# A minibinder against the Martelella bacillibactin transport regulator

An arginine stands beside a stripe of leucine, methionine and isoleucine side chains on our target, the bacillibactin transport regulator from Martelella. We ranked variants of an 87-residue minibinder whose first two helices covered that stripe, while its third and fourth met a more polar surface. No experiment stands behind these structures or binding outcomes; all were computed.

Target sequence: MPDATASLKMPNRSAQTGAEGSSSDVSNIVMHALLLIGHDRSKALDCLDRAREMMATSEEQTASAPPAALPPVAKGGLAPWQISKIKRYINENIDESITLLVLAGQLRLSVSYFSAAFKVSFGVSPHAYIVAQRVERAKQRIALTDASLSEIALDCGLADQAHLSRIFRRHTGYTPSGWRRACASGMEGRLS

Starting binder: SAEEATRRLIRRLKTNLRLMQRMKAEGELTPRQIRQMLELFIQMTEMVARGASPAAVRDYLEDEAEERADESEFDLVSDRFFEVLFN

Structure prediction before any mutation:
């Protein structure tokens, strides 16, 4: 690994450490663009073009960096009790923000180790799993209640009805309204 | 309002960028994670500068998280963006 590959550097500085300073330079340029958005969008976009150019140049330099230590080896995944604890936590908190930091903390694991072990055990990323669980809860709420789609979105930890509709369609192939109608059709035989 | 939501997103992008700069200085990010974060910052900031809504930026991040679901290093990056920008 180069000794300082993650550092940014001012353009007029000594050339000896150009690779070490480039990420700091890029982040400062992005900060400047964020400050400019409310004042001069054109200049903000120019800043971002420069940031992209610097990223392209630095890619060549970082390609030879020694790899960081491998992520914690999680070949066996999570133990059965850990899987149960994580599933329960996600289910009980589905309507709230759920971060990797909090999930890993439930098991007293580092975030890196947790993420790798979770994928071994669940076959998907923690994010993908949580989204799938939110969709499953939404399917139940739509089928079993008269709650509005806006209310169901919030109950499932989604931002709003539009967010629910997009995620739901992506995962189920139905709009939420379409799902409700399909479930209502299946329920007609059960109504007396 | 739409304007308030956009101002909030810009403020949160600045907050997350400062956090990244601090984590980088403390050696808490790999070079790959730093690059991944900078790529997201550049794209999201450009989207906002071109008038994209916070919902469109969220959609972009969700698409990236799905496309890169097999990259453990990216999980940590995307999780931080979701938390800071949209919670």
């Amino acid at each position: 690994m180069p000794d300082a590959t993650a550092s940014l550097k001012m353009p007029n500085r000594s050339a000896q450490t150009g690779a070490e300073g480039s990420s700091s330079d890029v982040s400062n340029i992005v900060m400047h663009a964020l400050l400019l958005i409310g004042h001069d969008r054109s200049k903000a976009l120019d800043c971002l073009d420069r940031a992209r150019e610097m990223m392209a140049t630095s890619e060549e330099q970082t390609a030879s960096a020694p790899p960081a230590a491998l992520p914690p080896v999680a070949k066996g995944g999570l133990a059965p009790w850990q899987i149960s604890k994580i599933k329960r936590y996600i289910n009980e908190n589905i309507d709230e923000s759920i971060t990797l930091l909090v999930l890993a903390g439930q098991l007293r694991l580092s975030v890196s180790y947790f993420s790798a072990a979770f994928k071994v055990s669940f076959g998907v990323s923690p994010h993908a799993y949580i989204v799938a669980q939110r969709v499953e809860r939404a399917k139940q709420r739509i089928a079993l209640t008269d709650a509005s789609l806006s209310e169901i979105a919030l109950d499932c930890g989604l931002a709003d009805q539009a967010h629910l509709s997009r995620i739901f369609r992506r995962h189920t192939g139905y709009t939420p309204s379409g799902w409700r109608r399909a479930c209502a059709s299946g329920m007609e035989g059960r109504l007396s | 309002s739409a304007e308030e939501a956009t101002r909030r997103l810009i403020r949160r992008l600045k907050t997350n960028l400062r956090l990244m700069q601090r984590m980088k200085a403390e050696g808490e990010l790999t070079p790959r994670q730093i690059r991944q974060m900078l790529e997201l910052f550049i794209q999201m900031t450009e989207m906002v500068a071109r008038g994209a809504s916070p919902a469109a930026v969220r959609d972009y991040l969700e698409d990236e998280a799905e496309e890169r679901a097999d990259e453990s290093e990216f999980d940590l990056v995307s999780d931080r963006f979701f938390e800071v920008l949209f919670n």

That arginine is target Arg52. Each mutation was made on, and compared with, the best binder so far, which I call the working design.

## Helix 2 and the loop beyond it

Consider Glu39Trp, in binder helix 2. Predicted affinity was neither raised nor lowered appreciably, so the starting binder remained the working design. The glutamate had only grazed target Met55, whereas the tryptophan lay against both Met55 and Arg52. An indole is a reasonable partner for either side chain, but the added contact apparently brought no net benefit.

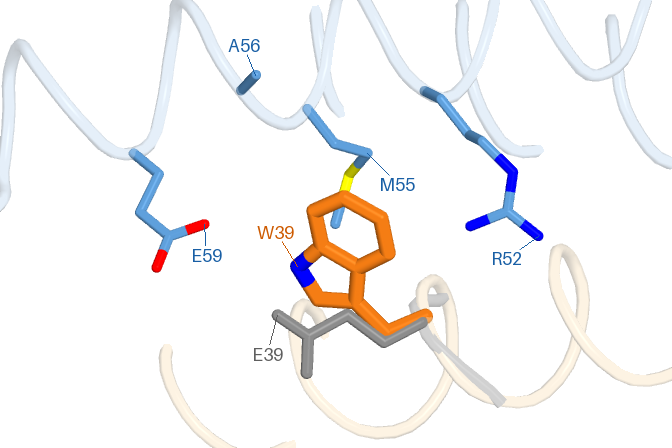
Glu39Trp, with the old side chain in gray, the new one in orange, and target Arg52, Met55, Ala56 and Glu59 in blue. In every panel, a dashed line is a polar contact in that particular model; the text counts only contacts that most of the models share.

The modelled interaction between the target and the Gly51Lys variant benefited, and this became the working design. In the loop after helix 2, the glycine had scarcely reached target Arg41. The lysine rested against it despite their like charges, and binder Ser72 gained a hydrogen bond to target Lys119. Those gains may have outweighed the repulsion.

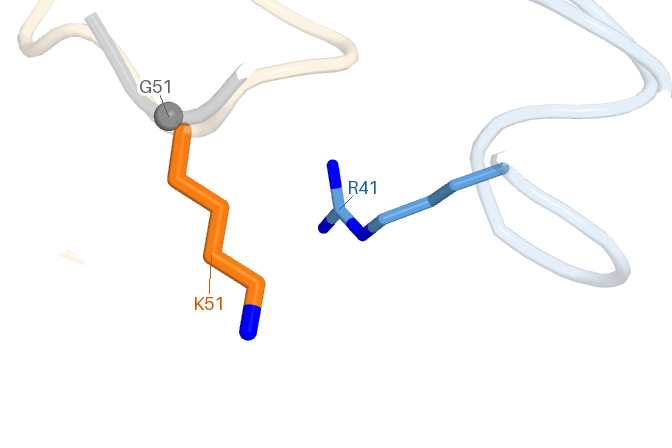
Gly51Lys in the binder loop, beside target Arg41.

## The polar face under helices 3 and 4

Owing to Asp59Glu, in helix 3, the complex was predicted to weaken. The aspartate had sat against target Arg166 in a salt bridge, while the glutamate hardly met it. Binder Glu62 also lost its packing against target His163, although binder Lys24 picked up target Glu20. With the charge unchanged, the extra methylene probably fitted this particular pose less well.

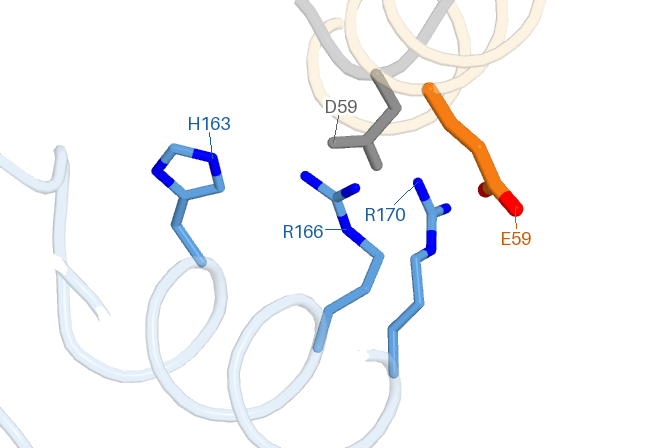
Asp59Glu with target His163, Arg166 and Arg170.

In terms of predicted binding, Glu83Ala made the binder inferior to the working design. Near the end of helix 4, the glutamate had leaned on target Thr99, and alanine kept only a trace of that contact. The position seemed to need more than a methyl group to engage this target loop.

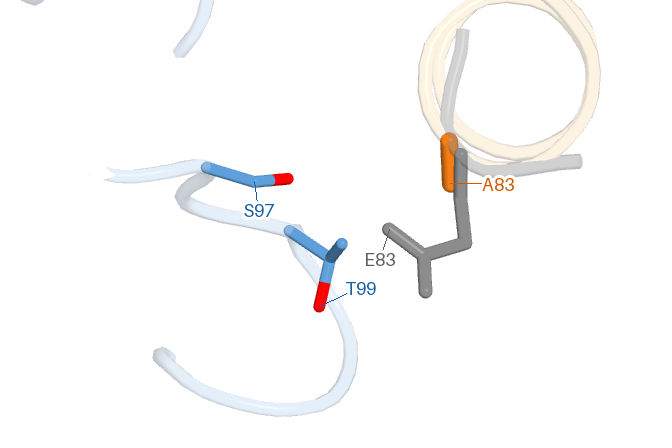
Glu83Ala with target Ser97 and Thr99.

The computed interface after Ser72Tyr, in helix 4, was plausibly less stable. Both residues touched target Leu70, but only serine hydrogen-bonded to target Lys119. Tyrosine carries its hydroxyl much farther from the backbone, and its ring may also have nudged the binder: packing against target His163 and Thr99 was reduced, while binder Leu76 gained contact with target Ser115.

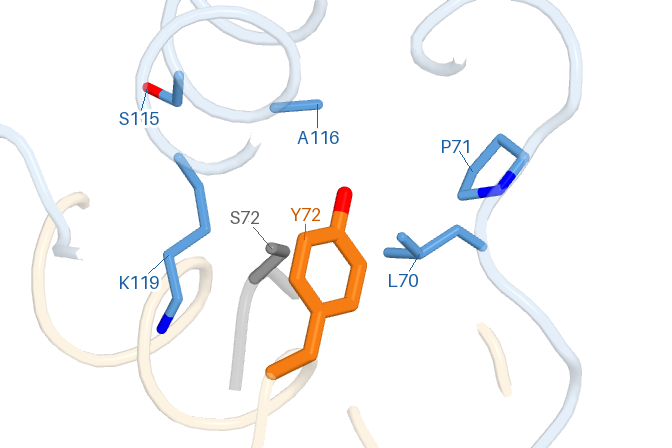
Ser72Tyr among target Leu70, Pro71, Ser115, Ala116 and Lys119.

## The hydrophobic stripe and its borders

Our model estimated that Ile42Ala diminished binding. From the middle of helix 2, the isoleucine had pressed against target Ala51 and Arg52. Alanine made only glancing contact with target Val30, Leu48, Arg52 and Met55, and binder Leu38 came away from Met55 as well. The likely cost was an underfilled hydrophobic space between the helices.

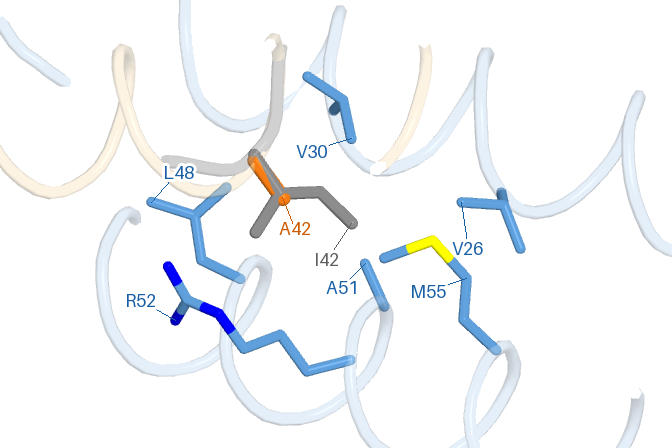
Ile42Ala among target Val26, Val30, Leu48, Ala51, Arg52 and Met55.

Consider Glu46Ile, one turn farther along. Relative to the working design, predicted affinity was lowered. The glutamate had combined contact with target Leu45 and a salt bridge to Arg52. Isoleucine kept Leu45 and added target Leu48, but gave up the bridge, and binder Ile10 parted from target Ile37. I suspect the extra nonpolar contact could not repay the lost charge pairing.

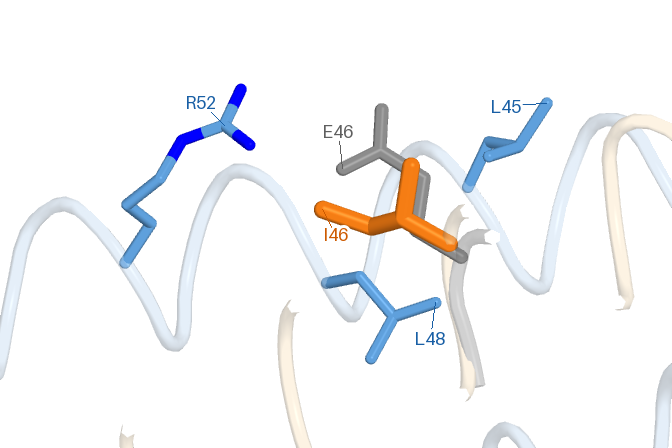
Glu46Ile with target Leu45, Leu48 and Arg52.

The predicted interaction between the target and the Arg35Tyr variant was essentially unaffected, and the mutation was not kept. Early in helix 2, the arginine had hydrogen-bonded to the backbone of target Met55 and formed a salt bridge with target Glu59. Tyrosine lay against the same residues and offered Glu59 a hydrogen bond instead, while binder Ile42 gained contact with Met55. It looked like an even exchange.

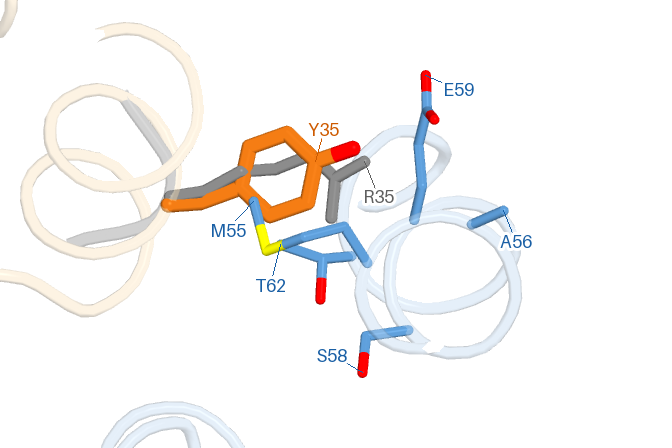
Arg35Tyr with target Met55, Ala56, Ser58, Glu59 and Thr62.

With Lys14Ile, in helix 1, the modelled complex weakened. The lysine had stretched across target Met31, Leu34 and Leu35, whereas isoleucine missed Leu35. Lysine's long run of methylenes makes a useful hydrophobic surface, and a shorter, branched residue probably lacked the reach. Hydrogen bonds from helix 4 to target Ser115 and Lys119 also disappeared, so the cost may not have been purely local.

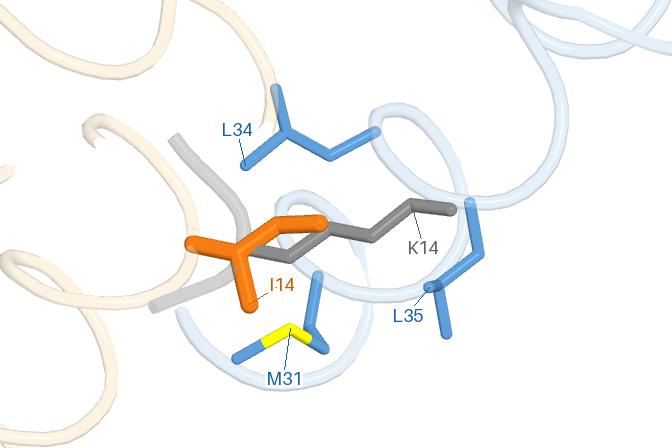
Lys14Ile with target Met31, Leu34 and Leu35.

For binding the target, Arg35Val was expected to leave the binder on par with the working design, which kept its arginine. Valine still touched target Met55 but lost both the bond to its backbone and the salt bridge to target Glu59. Taken with the tyrosine, this suggested that the arginine's polar contacts were dispensable. All three residues shared the packing against Met55.

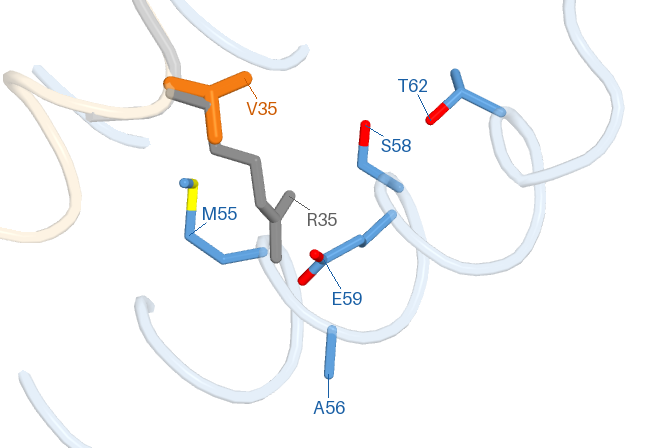
Arg35Val with target Met55, Ala56, Ser58, Glu59 and Thr62.

After Val48Tyr, late in helix 2, the interface was predicted to be less stable. Valine had fitted against target Ile37, but the much larger tyrosine only brushed it, and binder Ile10 lost its hold on the same residue. The ring presumably could not settle where the compact aliphatic side chain had been.

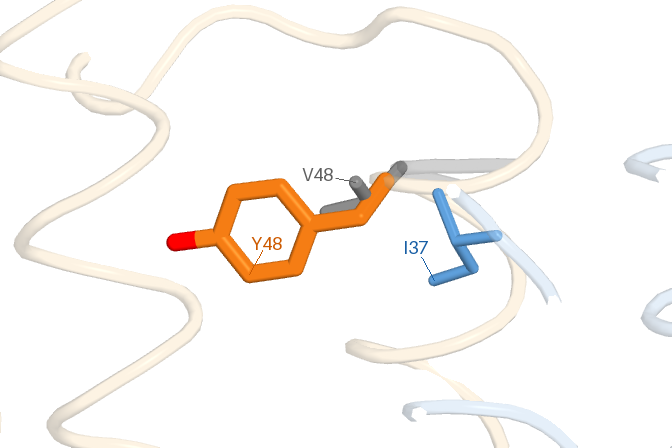
Val48Tyr beside target Ile37.

We computed that Glu46Leu diminished binding. Leucine reached target Leu48 but lost the glutamate's contact with target Leu45 and its salt bridge to Arg52. Binder Ile10 and Arg50 also came off target Ile37 and Leu45, respectively. Two differently branched hydrophobic residues had now fallen short here, pointing to the missing carboxylate as the common cause.

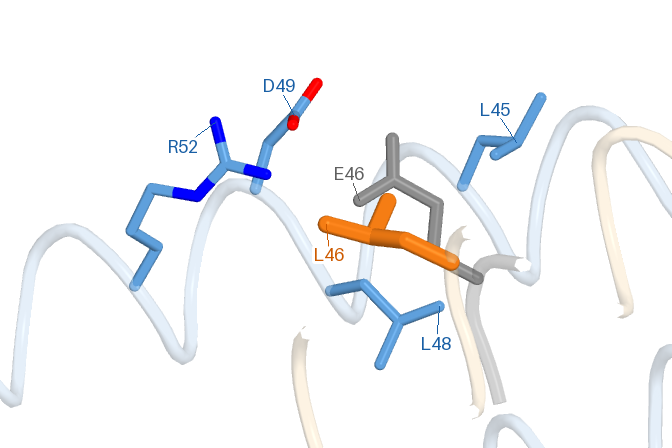
Glu46Leu with target Leu45, Leu48, Asp49 and Arg52.

## Around target Leu100, Ser112 and Arg166

Consider Arg80Leu, in helix 4. Predicted affinity was raised, and the mutation joined Gly51Lys in the working design. The arginine had merely skimmed target Thr99 and Leu101, whereas leucine settled against target Leu100, a natural hydrophobic partner. Elsewhere, binder Met23 met target Val111 and binder Glu28 bonded to the backbone of target Ser112, while hydrogen bonds to target Ser115 and Lys119 were lost. The gain may therefore have reflected a broader reseating as well as the leucine's own contact.

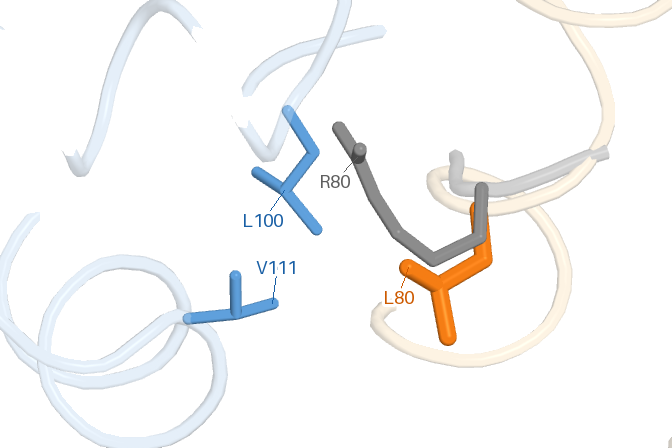
Arg80Leu with target Leu100 and Val111, the old binder superimposed on the new pose.

The computed interaction between the target and the Leu76Ser variant suffered severely. This helix 4 leucine had rested on target Ser112, and serine was left with a faint contact to target Ser115. The contacts just acquired by binder Met23, Glu28 and Leu80 all vanished, and new hydrogen bonds from binder Gln21 and Asn87 did not compensate. I inferred that the leucine's bulk helped seat this whole region.

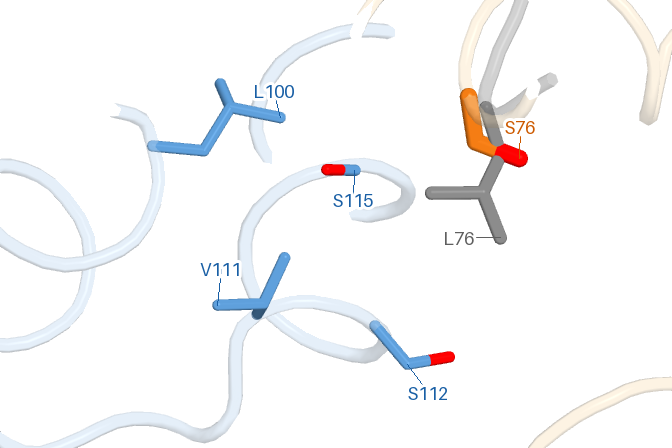
Leu76Ser with target Leu100, Val111, Ser112 and Ser115.

With Asp59Glu, now made in the design carrying Leu80, the complex was predicted to hold about as well as before, and the aspartate stayed. Glutamate again lost the salt bridge to target Arg166, but this time remained packed against it. That retained contact may explain why the same mutation had been costly earlier and was tolerated here.

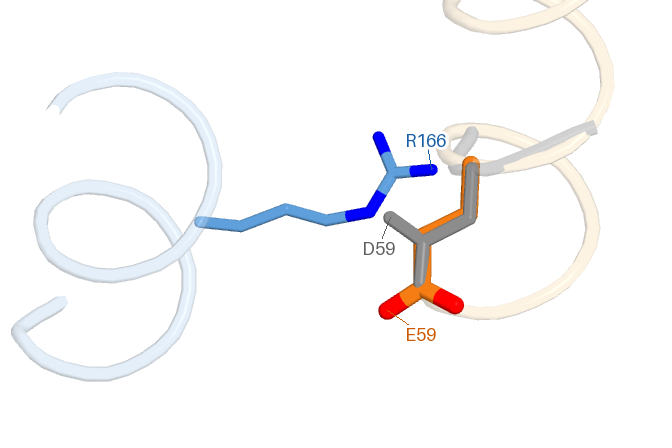
Asp59Glu beside target Arg166.

In terms of modelled binding, Glu83Asp made the binder superior to the working design, and it was carried forward. In the preceding pose, the glutamate had hydrogen-bonded to target Ser97 and Ile98, touched Thr99 and formed a salt bridge with target Arg134. Aspartate kept Thr99 and traded the rest for packing against target Leu100 and hydrogen bonds to the backbone of Leu100 and Leu101. Binder Leu76 also gained contact with target Val111 and Ser115. Backbone amides are exposed where a helix begins, as one does at Leu100, so the shorter carboxylate probably served as a cap, which alanine could not have done.

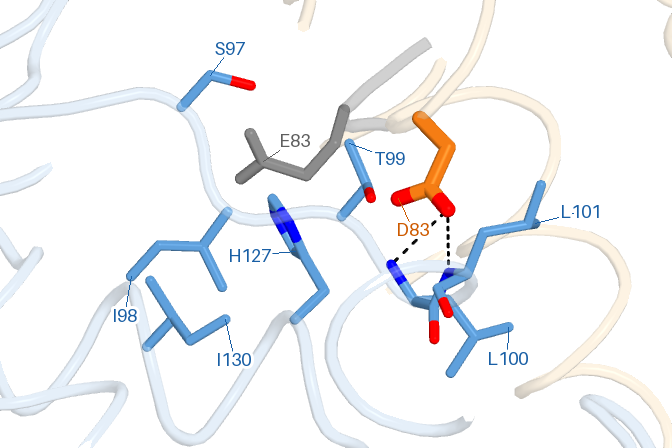
Glu83Asp with target Ser97, Ile98, Thr99, Leu100, Leu101, His127 and Ile130.

## The interface as a whole

The best design of the series combined Gly51Lys, Arg80Leu and Glu83Asp. It ranked far above the starting binder, and its interface was predicted with confidence.

Final binder: SAEEATRRLIRRLKTNLRLMQRMKAEGELTPRQIRQMLELFIQMTEMVARKASPAAVRDYLEDEAEERADESEFDLVSDLFFDVLFN

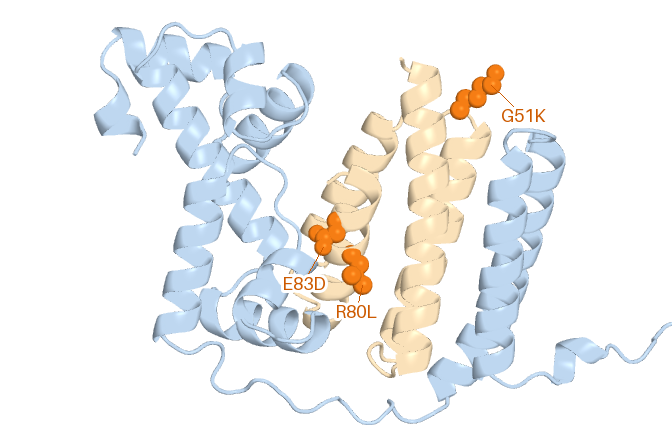
The final complex, with the target in pale blue, the binder in pale orange and the side chains that differ from the start as orange spheres.

Along the hydrophobic stripe, the predictions favored side chains of the right shape: a long one at binder position 14 across target Met31, Leu34 and Leu35, isoleucine over alanine at 42, and compact valine at 48 against target Ile37. They preferred an acid at binder position 46 to pair with target Arg52, and lysine over glycine at binder position 51. Binder positions 35 and 39 tolerated the replacements tried.

On the polar face, they favored leucine at binder position 76, a small serine at 72, and aspartate at 83 for the backbone of target Leu100 and Leu101. Aspartate was also the safer choice at binder position 59, facing target Arg166. Leucine outranked arginine at binder position 80, although its direct contact with Leu100 did not persist in the final model. The changes to avoid, on these predictions, were tyrosine at binder position 48 or 72, a shorter branched residue at 14, an aliphatic residue at 46, and truncation to alanine at 42 or 83 or, above all, to serine at 76.